The binder covered a patch of helix, strand and loop on a family IA HAD hydrolase from Eubacterium. This surface was rich in lysines and asparagines, with a few hydrophobic and aromatic side chains among them. All structures and outcomes here were computed, so they are plausible predictions that no experiment has checked.

Target sequence: MKESIKKVQNVGIIFDMDGTLWDSTENITKAWNEVLVKYGYENLKLTVEQVSKEMGKLMRDIADSLFNGIPENIRYEIFEECLSYENEYLLKNGANVYDGVEDVFKELNKKYNVFIVSNCQEGYLRTFLEYYDFNKYVLDYEEAGRTGMPKDENIRLVIKRNHLDKAFYVGDTLGDMESTDKAGIPFIHAAYGFGTVPADRMKINNIKELPEFIDDLLSKDTDN

Starting binder, a 64-residue minibinder: QERLFFFELSEEEKDFFKKFFEEKKKKAKNKEELFSLFNAFKSEFEDPELGNKLLRYFWRKLFQ

Co-folded model of the target and the binder:
């Protein structure tokens, strides 16, 4: 009689990449400047501050903002080379993973499934996962550059193809918040990252807070 | 395409997961029970790598 299989909720924690899990801006800046020098644009070399301000924007908007000094007919070709070389550079050199990310991945995996969804170019998330050997913690991931879809649709895609019963998105920018609202799931602000959001949103000030934060949210949901 | 690295399983892992799948299939009444069963068994593995490999194998097998 009591041999029926007990249902267990499939809860997904979906992360943004830049500003949430790592800060890649120093190494991205180095990689892009090497490409700029290759094409004779030493006078247009970028600072980390300039690159940081563009993080999270659509790739064409970044090119128009930072590569304004390059003729339009070759601007996007050079920027595409920057993105391709960036993937090679990060795969070789890594970046600045925030303290505690691996331990948080391990702890979350005990109860939940971990994902990454980012507005990055195809191949970008692979650099992180391979360099740090973190593919073992991340069940699935998606990139705007692979799908051609906006972040809210990629969030929904990951939810659907992984059969998530509940999901949370952890991101650091206003754009992350807006995409998450559009996807119809709760947003948790990584306040230690690049961006700001309205103060009434759920937030963490350190990635290490996240496992207990999620546990607490889920216990409150069951009280209703 | 290039997402296939999620399915980098050794032959020993494939054999284990196949036997595990067939054993649990006998207990489940439908796909939803099977998903719940596999997700629950992820938490039984001390190693999150093995648990996630299990889920990737079964997601692929059930949907692809």
């Amino acid at each position: 009689m009591k041999e029926s299989i007990k249902k267990v909720q499939n809860v997904g924690i979906i992360f943004d990449m830049d500003g949430t899990l790592w800060d890649s801006t120093e190494n991205i800046t180095k990689a892009w400047n090497e490409v700029l020098v290759k094409y004779g644009y030493e006078n247009l070399k970028l600072t980390v501050e300039q690159v940081s301000k563009e993080m999270g924007k659509l790739m064409r908007d970044i090119a128009d903002s930072l590569f304004n000094g390059i003729p339009e007919n070759i601007r996007y070709e050079i920027f595409e080379e920057c993105l391709s070389y960036e993937n090679e550079y990060l795969l070789k050199n890594g970046a600045n993973v925030y303290d505690g990310v691996e331990d948080v991945f391990k702890e979350l995996n005990k109860k939940y499934n971990v994902f990454i969804v980012s507005n990055c170019q195809e191949g970008y998330l692979r650099t992180f996962l391979e360099y740090y050997d973190f593919n073992k913690y991340v069940l699935d991931y998606e990139e705007a550059g692979r799908t051609g879809m906006p972040k809210d649709e990629n969030i929904r895609l990951v939810i659907k193809r992984n059969h998530l019963d509940k999901a949370f998105y952890v991101g650091d920018t206003l754009g992350d918040m807006e995409s998450t609202d559009k996807a119809g799931i709760p947003f948790i602000h990584a306040a230690y990252g690049f961006g700001t959001v309205p103060a009434d949103r759920m937030k963490i000030n350190n990635i290490k807070e996240l496992p207990e934060f999620i546990d607490d949210l889920l216990s409150k949901d069951t009280d209703n | 395409q290039e997402r296939l690295f999620f399915f980098e399983l050794s032959e020993e892992e494939k054999d284990f997961f196949k036997k595990f799948f067939e054993e649990k299939k006998k207990k489940a009444k439908n796909k939803e029970e099977l998903f719940s069963l596999f997700n629950a068994f992820k938490s039984e593995f001390e190693d999150p790598e093995l648990g996630n490999k299990l889920l990737r194998y079964f997601w692929r097998k059930l949907f692809q």

The binder's second and third helices made most of the initial contacts. Each step introduced replacements into the best design so far, called the parent.

With Arg3 to Lys, Glu33 to Asp and Phe63 to Leu in place, the binder was predicted to underperform the parent. From the first strand, Arg3 had formed a salt bridge with target Glu142 and a hydrogen bond to the backbone of target Tyr141. Glu33 and Phe63 had rested against target Ile5 and His163, respectively. Smaller side chains may have fallen short of these partners, but the variant could not be placed reliably, and the cause remained open.

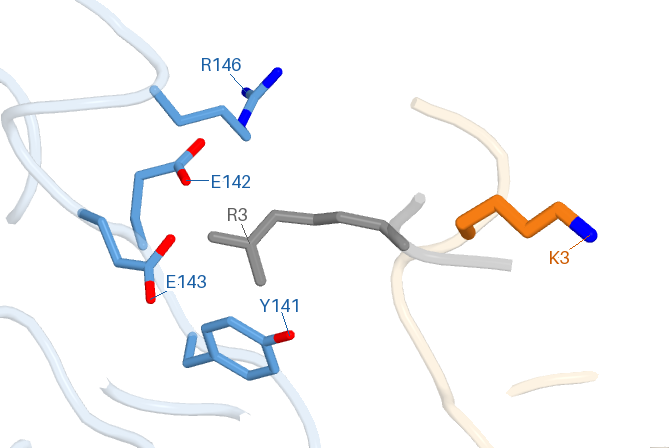
Arg3 to Lys near target Tyr141, Glu142 and Arg146, with the old side chain gray, the new one orange and target residues blue. Throughout, dashed lines are the polar contacts of just the one model drawn; the discussion ignores those that don't recur across predictions.

For Ser36 to Glu and Glu49 to Asn, the model expected binding to fall. Ser36, in the second helix, had lain against target Lys7 and hydrogen-bonded to the backbone of target Val8, while Glu49 had touched target Lys136. Again no dependable arrangement emerged. Glutamate may have been too long for the serine's site, or the acid near target Lys136 may have been missed.

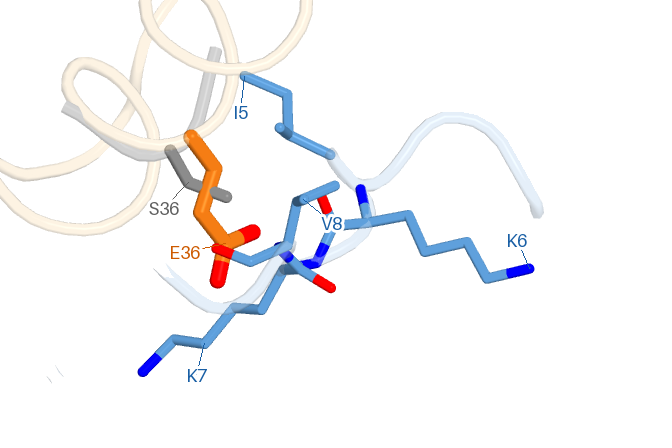
Ser36 to Glu beside target Ile5, Lys6, Lys7 and Val8, with the variant laid onto the earlier design's pose.

Asn39 to Val and Pro48 to Ile brought a predicted gain of affinity, and this variant became the parent. Val39 stayed against target Asn10 but gave up the hydrogen bond to target Asn113. Early in the third helix, Ile48 kept proline's contacts with target Asn109 and Tyr137 and also reached Lys106. Covering the hydrocarbon stem of that lysine may have outweighed the lost bond.

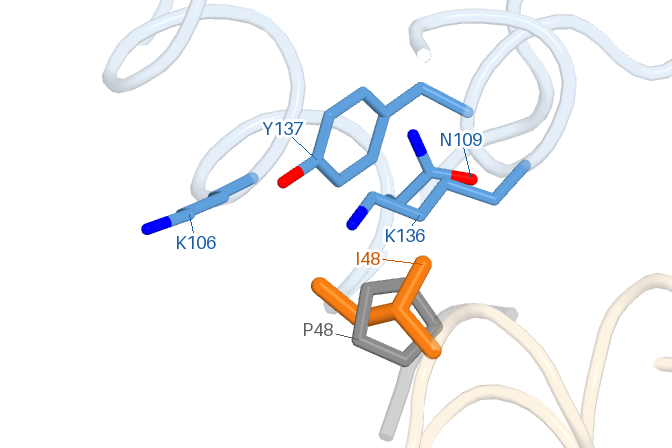
Pro48 to Ile among target Lys106, Asn109, Lys136 and Tyr137.

The variant with Phe35 to Leu was predicted to bind more tightly than the parent and was kept. In the second helix, the phenylalanine had only grazed target Asn10 and Asn162, and the leucine merely brushed target His163. However, two contacts lost in the previous step returned: binder Glu33 against target Ile5, and the bond from binder Ser36 to target Val8. The smaller residue perhaps let the helix settle.

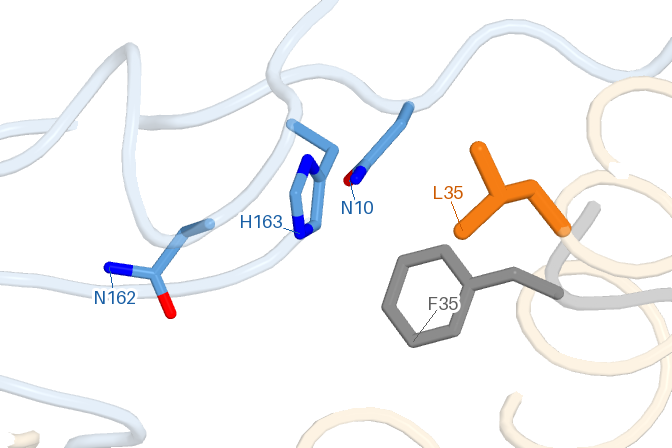
Phe35 to Leu near target Asn10, Asn162 and His163.

With Ala40 to Gln and Trp59 to Ile, the binder appeared in the model to outbind the parent, and both were carried forward. Gln40 lay against target Val8, as alanine had. In the third helix, Trp59 had pressed on target Asn162 and His163, whereas Ile59 only skimmed that region. These contacts did not explain the gain.

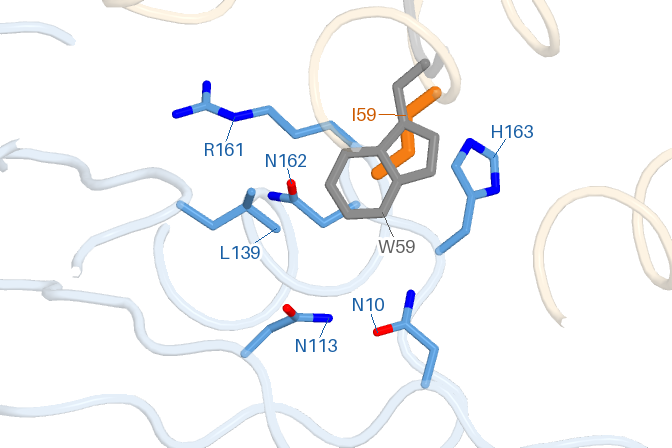
Trp59 to Ile near target Leu139, Arg161, Asn162 and His163.

For Leu4 to Phe, Glu32 to Val and Arg56 to Tyr, binding was expected to hold, so the parent stayed. Phe4 reached target Arg161, and position 32 remained out of contact. Tyr56 still covered target Leu139 but lost arginine's hydrogen bonds to the backbone of target Asn135, Val138 and Leu139. Binder Arg60 gained a salt bridge with target Asp140, so gains and losses may have cancelled.

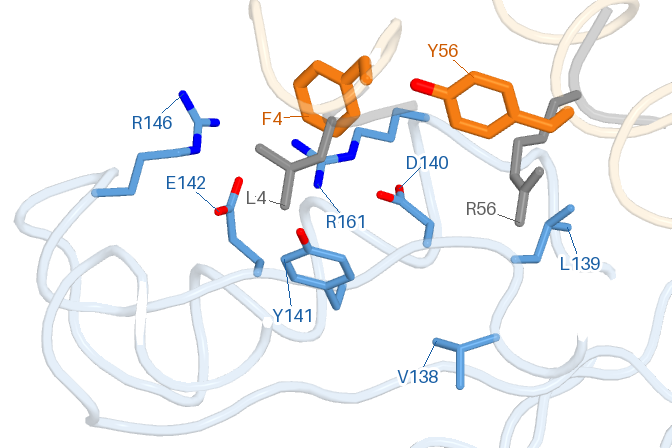
Arg56 to Tyr and Leu4 to Phe near target Leu139, Asp140, Tyr141 and Arg161.

Phe6 to His and Phe63 to Tyr gave no predicted change in affinity and were set aside. In its loop, Phe6 had no lasting partner, and histidine only brushed target Arg126. Tyr63 met target His163 just as phenylalanine had, suggesting that either ring served there.

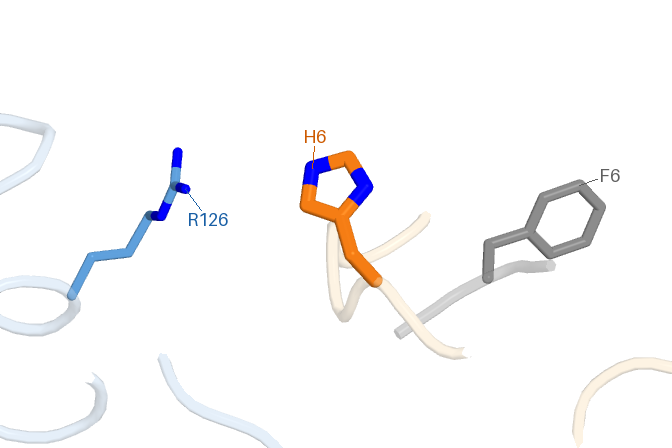
Phe6 to His near target Arg126, with the old binder laid onto the new pose.

The variant with Lys24 to Val and Ser43 to Ile was modelled as probably tighter than the parent and took its place. Position 24, in the first helix, had no stable target contact either way. In the second helix, Ser43 had hardly reached the target, but Ile43 lay against target Lys110 and Lys111. Hydrophobic contact with lysine stems was again a plausible explanation, although binder Arg3 also regained its salt bridge with target Glu142.

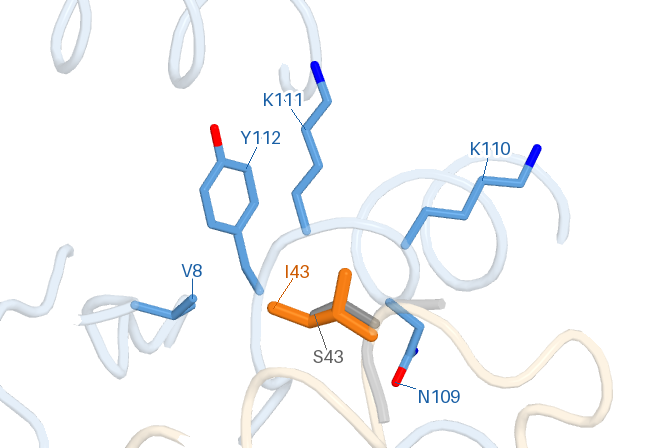
Ser43 to Ile beside target Asn109, Lys110 and Lys111.

With Leu35 to Glu and Leu55 to His in place, the binder was predicted to fall far short of the parent. Leu35 had by now settled against target His163, and glutamate lost that contact. His55, in the third helix, remained on target Leu139 and added a hydrogen bond to target Asn113. That bond evidently did not make up for exchanging two leucines for polar residues.

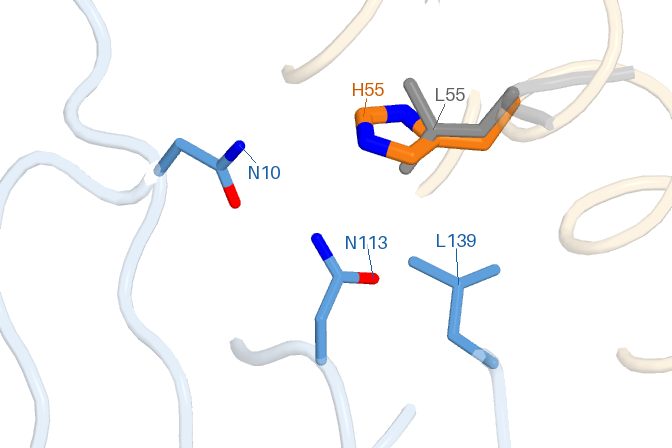
Leu55 to His near target Asn10, Asn113 and Leu139.

For Arg3 to Glu, Ile43 to Glu and Ile48 to Tyr, the model expected binding to drop sharply. Glu3 lost arginine's contacts with target Tyr141 and Glu142, as might follow from reversing a charge beside an acid. Glu43 kept target Lys111 but lost Lys110, and formed no salt bridge with either. Tyr48 bonded to the backbone of target Lys106 and touched Lys110 but left Tyr137, while binder Lys42 lost its bond to the backbone of target Asn109. Any of these could have contributed.

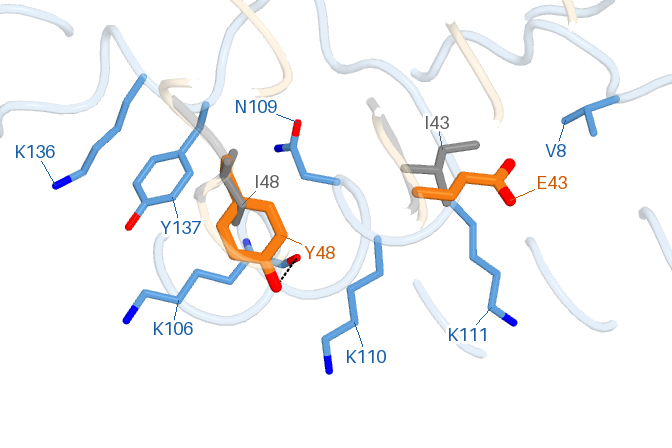
Ile48 to Tyr and Ile43 to Glu near target Lys106, Asn109, Lys110, Lys111 and Tyr137.

Arg56 to Lys left the predicted affinity about the same and was not adopted. Both residues lay along target Leu139 and hydrogen-bonded to its backbone. Each offers a long stem and a positive tip, which probably made them interchangeable here.

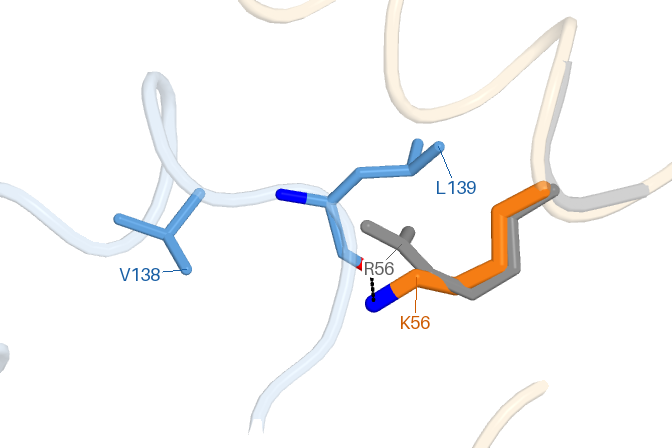
Arg56 to Lys beside target Val138 and Leu139.

The variant with Ile59 to Ala and Phe63 to Leu was predicted to be far looser than the parent. Ile59 had lightly touched target Arg161, Asn162 and His163, and Phe63 had rested on that histidine. Neither smaller residue kept a lasting contact, suggesting that the end of the third helix needed some bulk to reach the target.

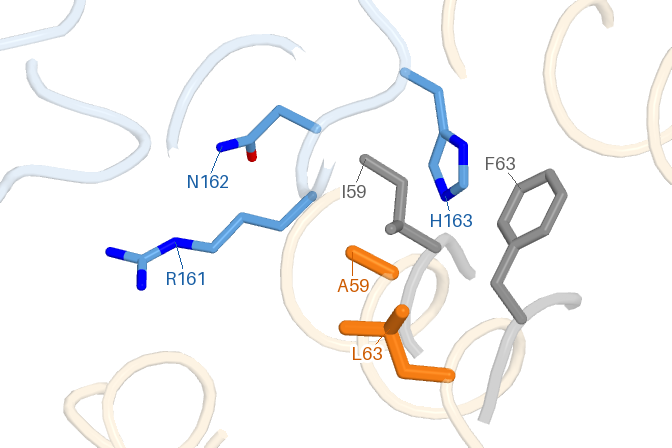
Ile59 to Ala and Phe63 to Leu near target Arg161, Asn162 and His163.

With Phe5 to Gly, Phe6 to His and Leu9 to Ile, the binder was predicted to outbind the parent, and all three were kept. Positions 5 and 9 had no lasting target contact before or after. Phe6 had by this point come to lie against target Asn135 and Tyr141. His6 retained those contacts, reached target Leu139 and hydrogen-bonded to the backbone of target Asn135 and Val138. Binder Arg56 gained a salt bridge with target Asp140, while binder Arg3 lost its bridge to Glu142. His6 had made no such bonds in its earlier appearance, so the flexible glycine next door may have helped position it.

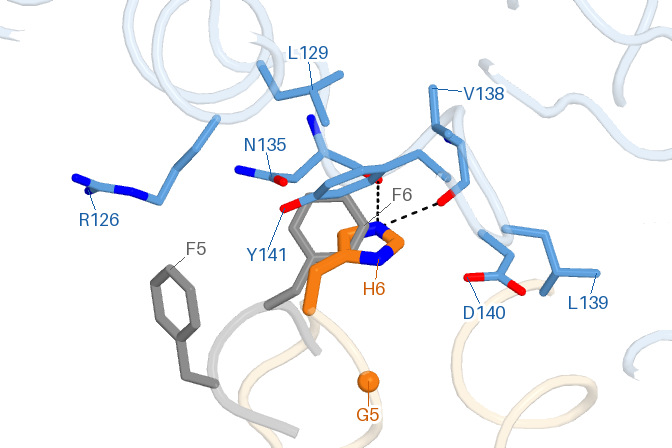
Phe6 to His and Phe5 to Gly near target Asn135, Val138, Leu139 and Tyr141.

For Arg56 to Lys and Phe63 to Tyr, the model expected binding to hold, and the parent remained. Lys56 preserved the salt bridge with target Asp140 and traded a hydrogen bond to target Asn162 for one to the backbone of Leu139. Tyr63 stayed on target His163. Both replacements conserved the chemistry, which likely explained the tie.

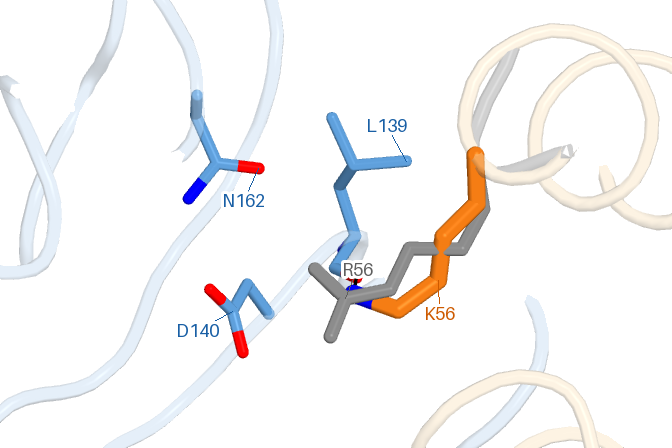
Arg56 to Lys near target Leu139, Asp140 and Asn162.

Phe7 to Thr and Leu55 to Glu brought a large predicted loss of affinity, and the variant had no reliable placement. Phe7, in the second strand, had lain against target Lys136, and Leu55 against target Leu139. Putting a charge against a leucine is generally costly, though losing the ring may also have mattered.

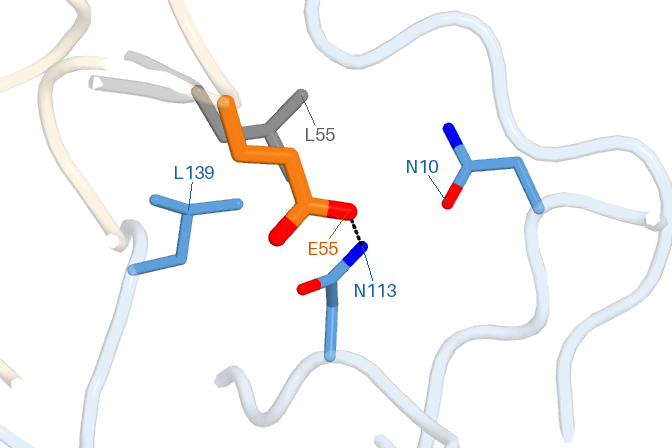
Leu55 to Glu near target Asn10, Asn113 and Leu139.

The best design was therefore the one that acquired Gly5, His6 and Ile9. It also carried Val24, Leu35, Val39, Gln40, Ile43, Ile48 and Ile59. It was predicted to bind far better than the starting binder, and its interface was modelled with confidence.

Final sequence: QERLGHFEISEEEKDFFKKFFEEVKKKAKNKEELLSLFVQFKIEFEDIELGNKLLRYFIRKLFQ

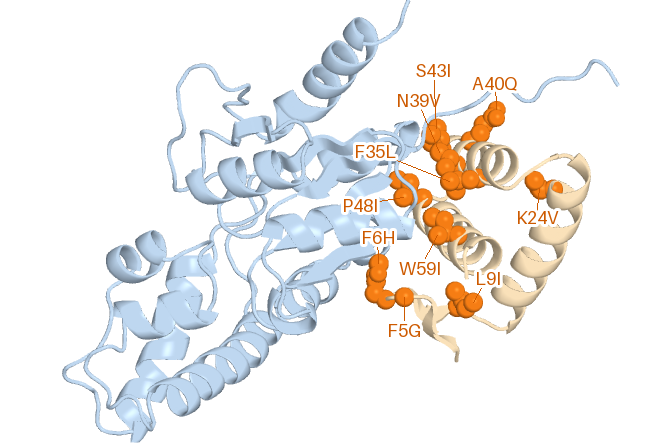
The final complex, with the target pale blue, the binder pale orange and side chains that differ from the start as orange spheres.

Taken together, the predictions favored hydrophobic cover for this largely polar surface: binder Ile43 and Ile48 along target Lys106, Lys110, Lys111 and Tyr137, Leu55 on target Leu139, and leucine at position 35. Target His163 suited an aromatic ring at binder position 63, and target Asp140 accepted arginine or lysine at 56. Binder His6, next to glycine, supplied hydrogen bonds to the target backbone, as did Ser36. Binder Lys42 and Asn52, never varied, bonded to target Asn109 and nearby backbone.

The predictions disfavored variants with acids at binder positions 35, 36, 43 or 55, histidine at 55, or reduced bulk at both 59 and 63. Each of those replacements came with others, so these warnings apply most firmly to the combinations tried.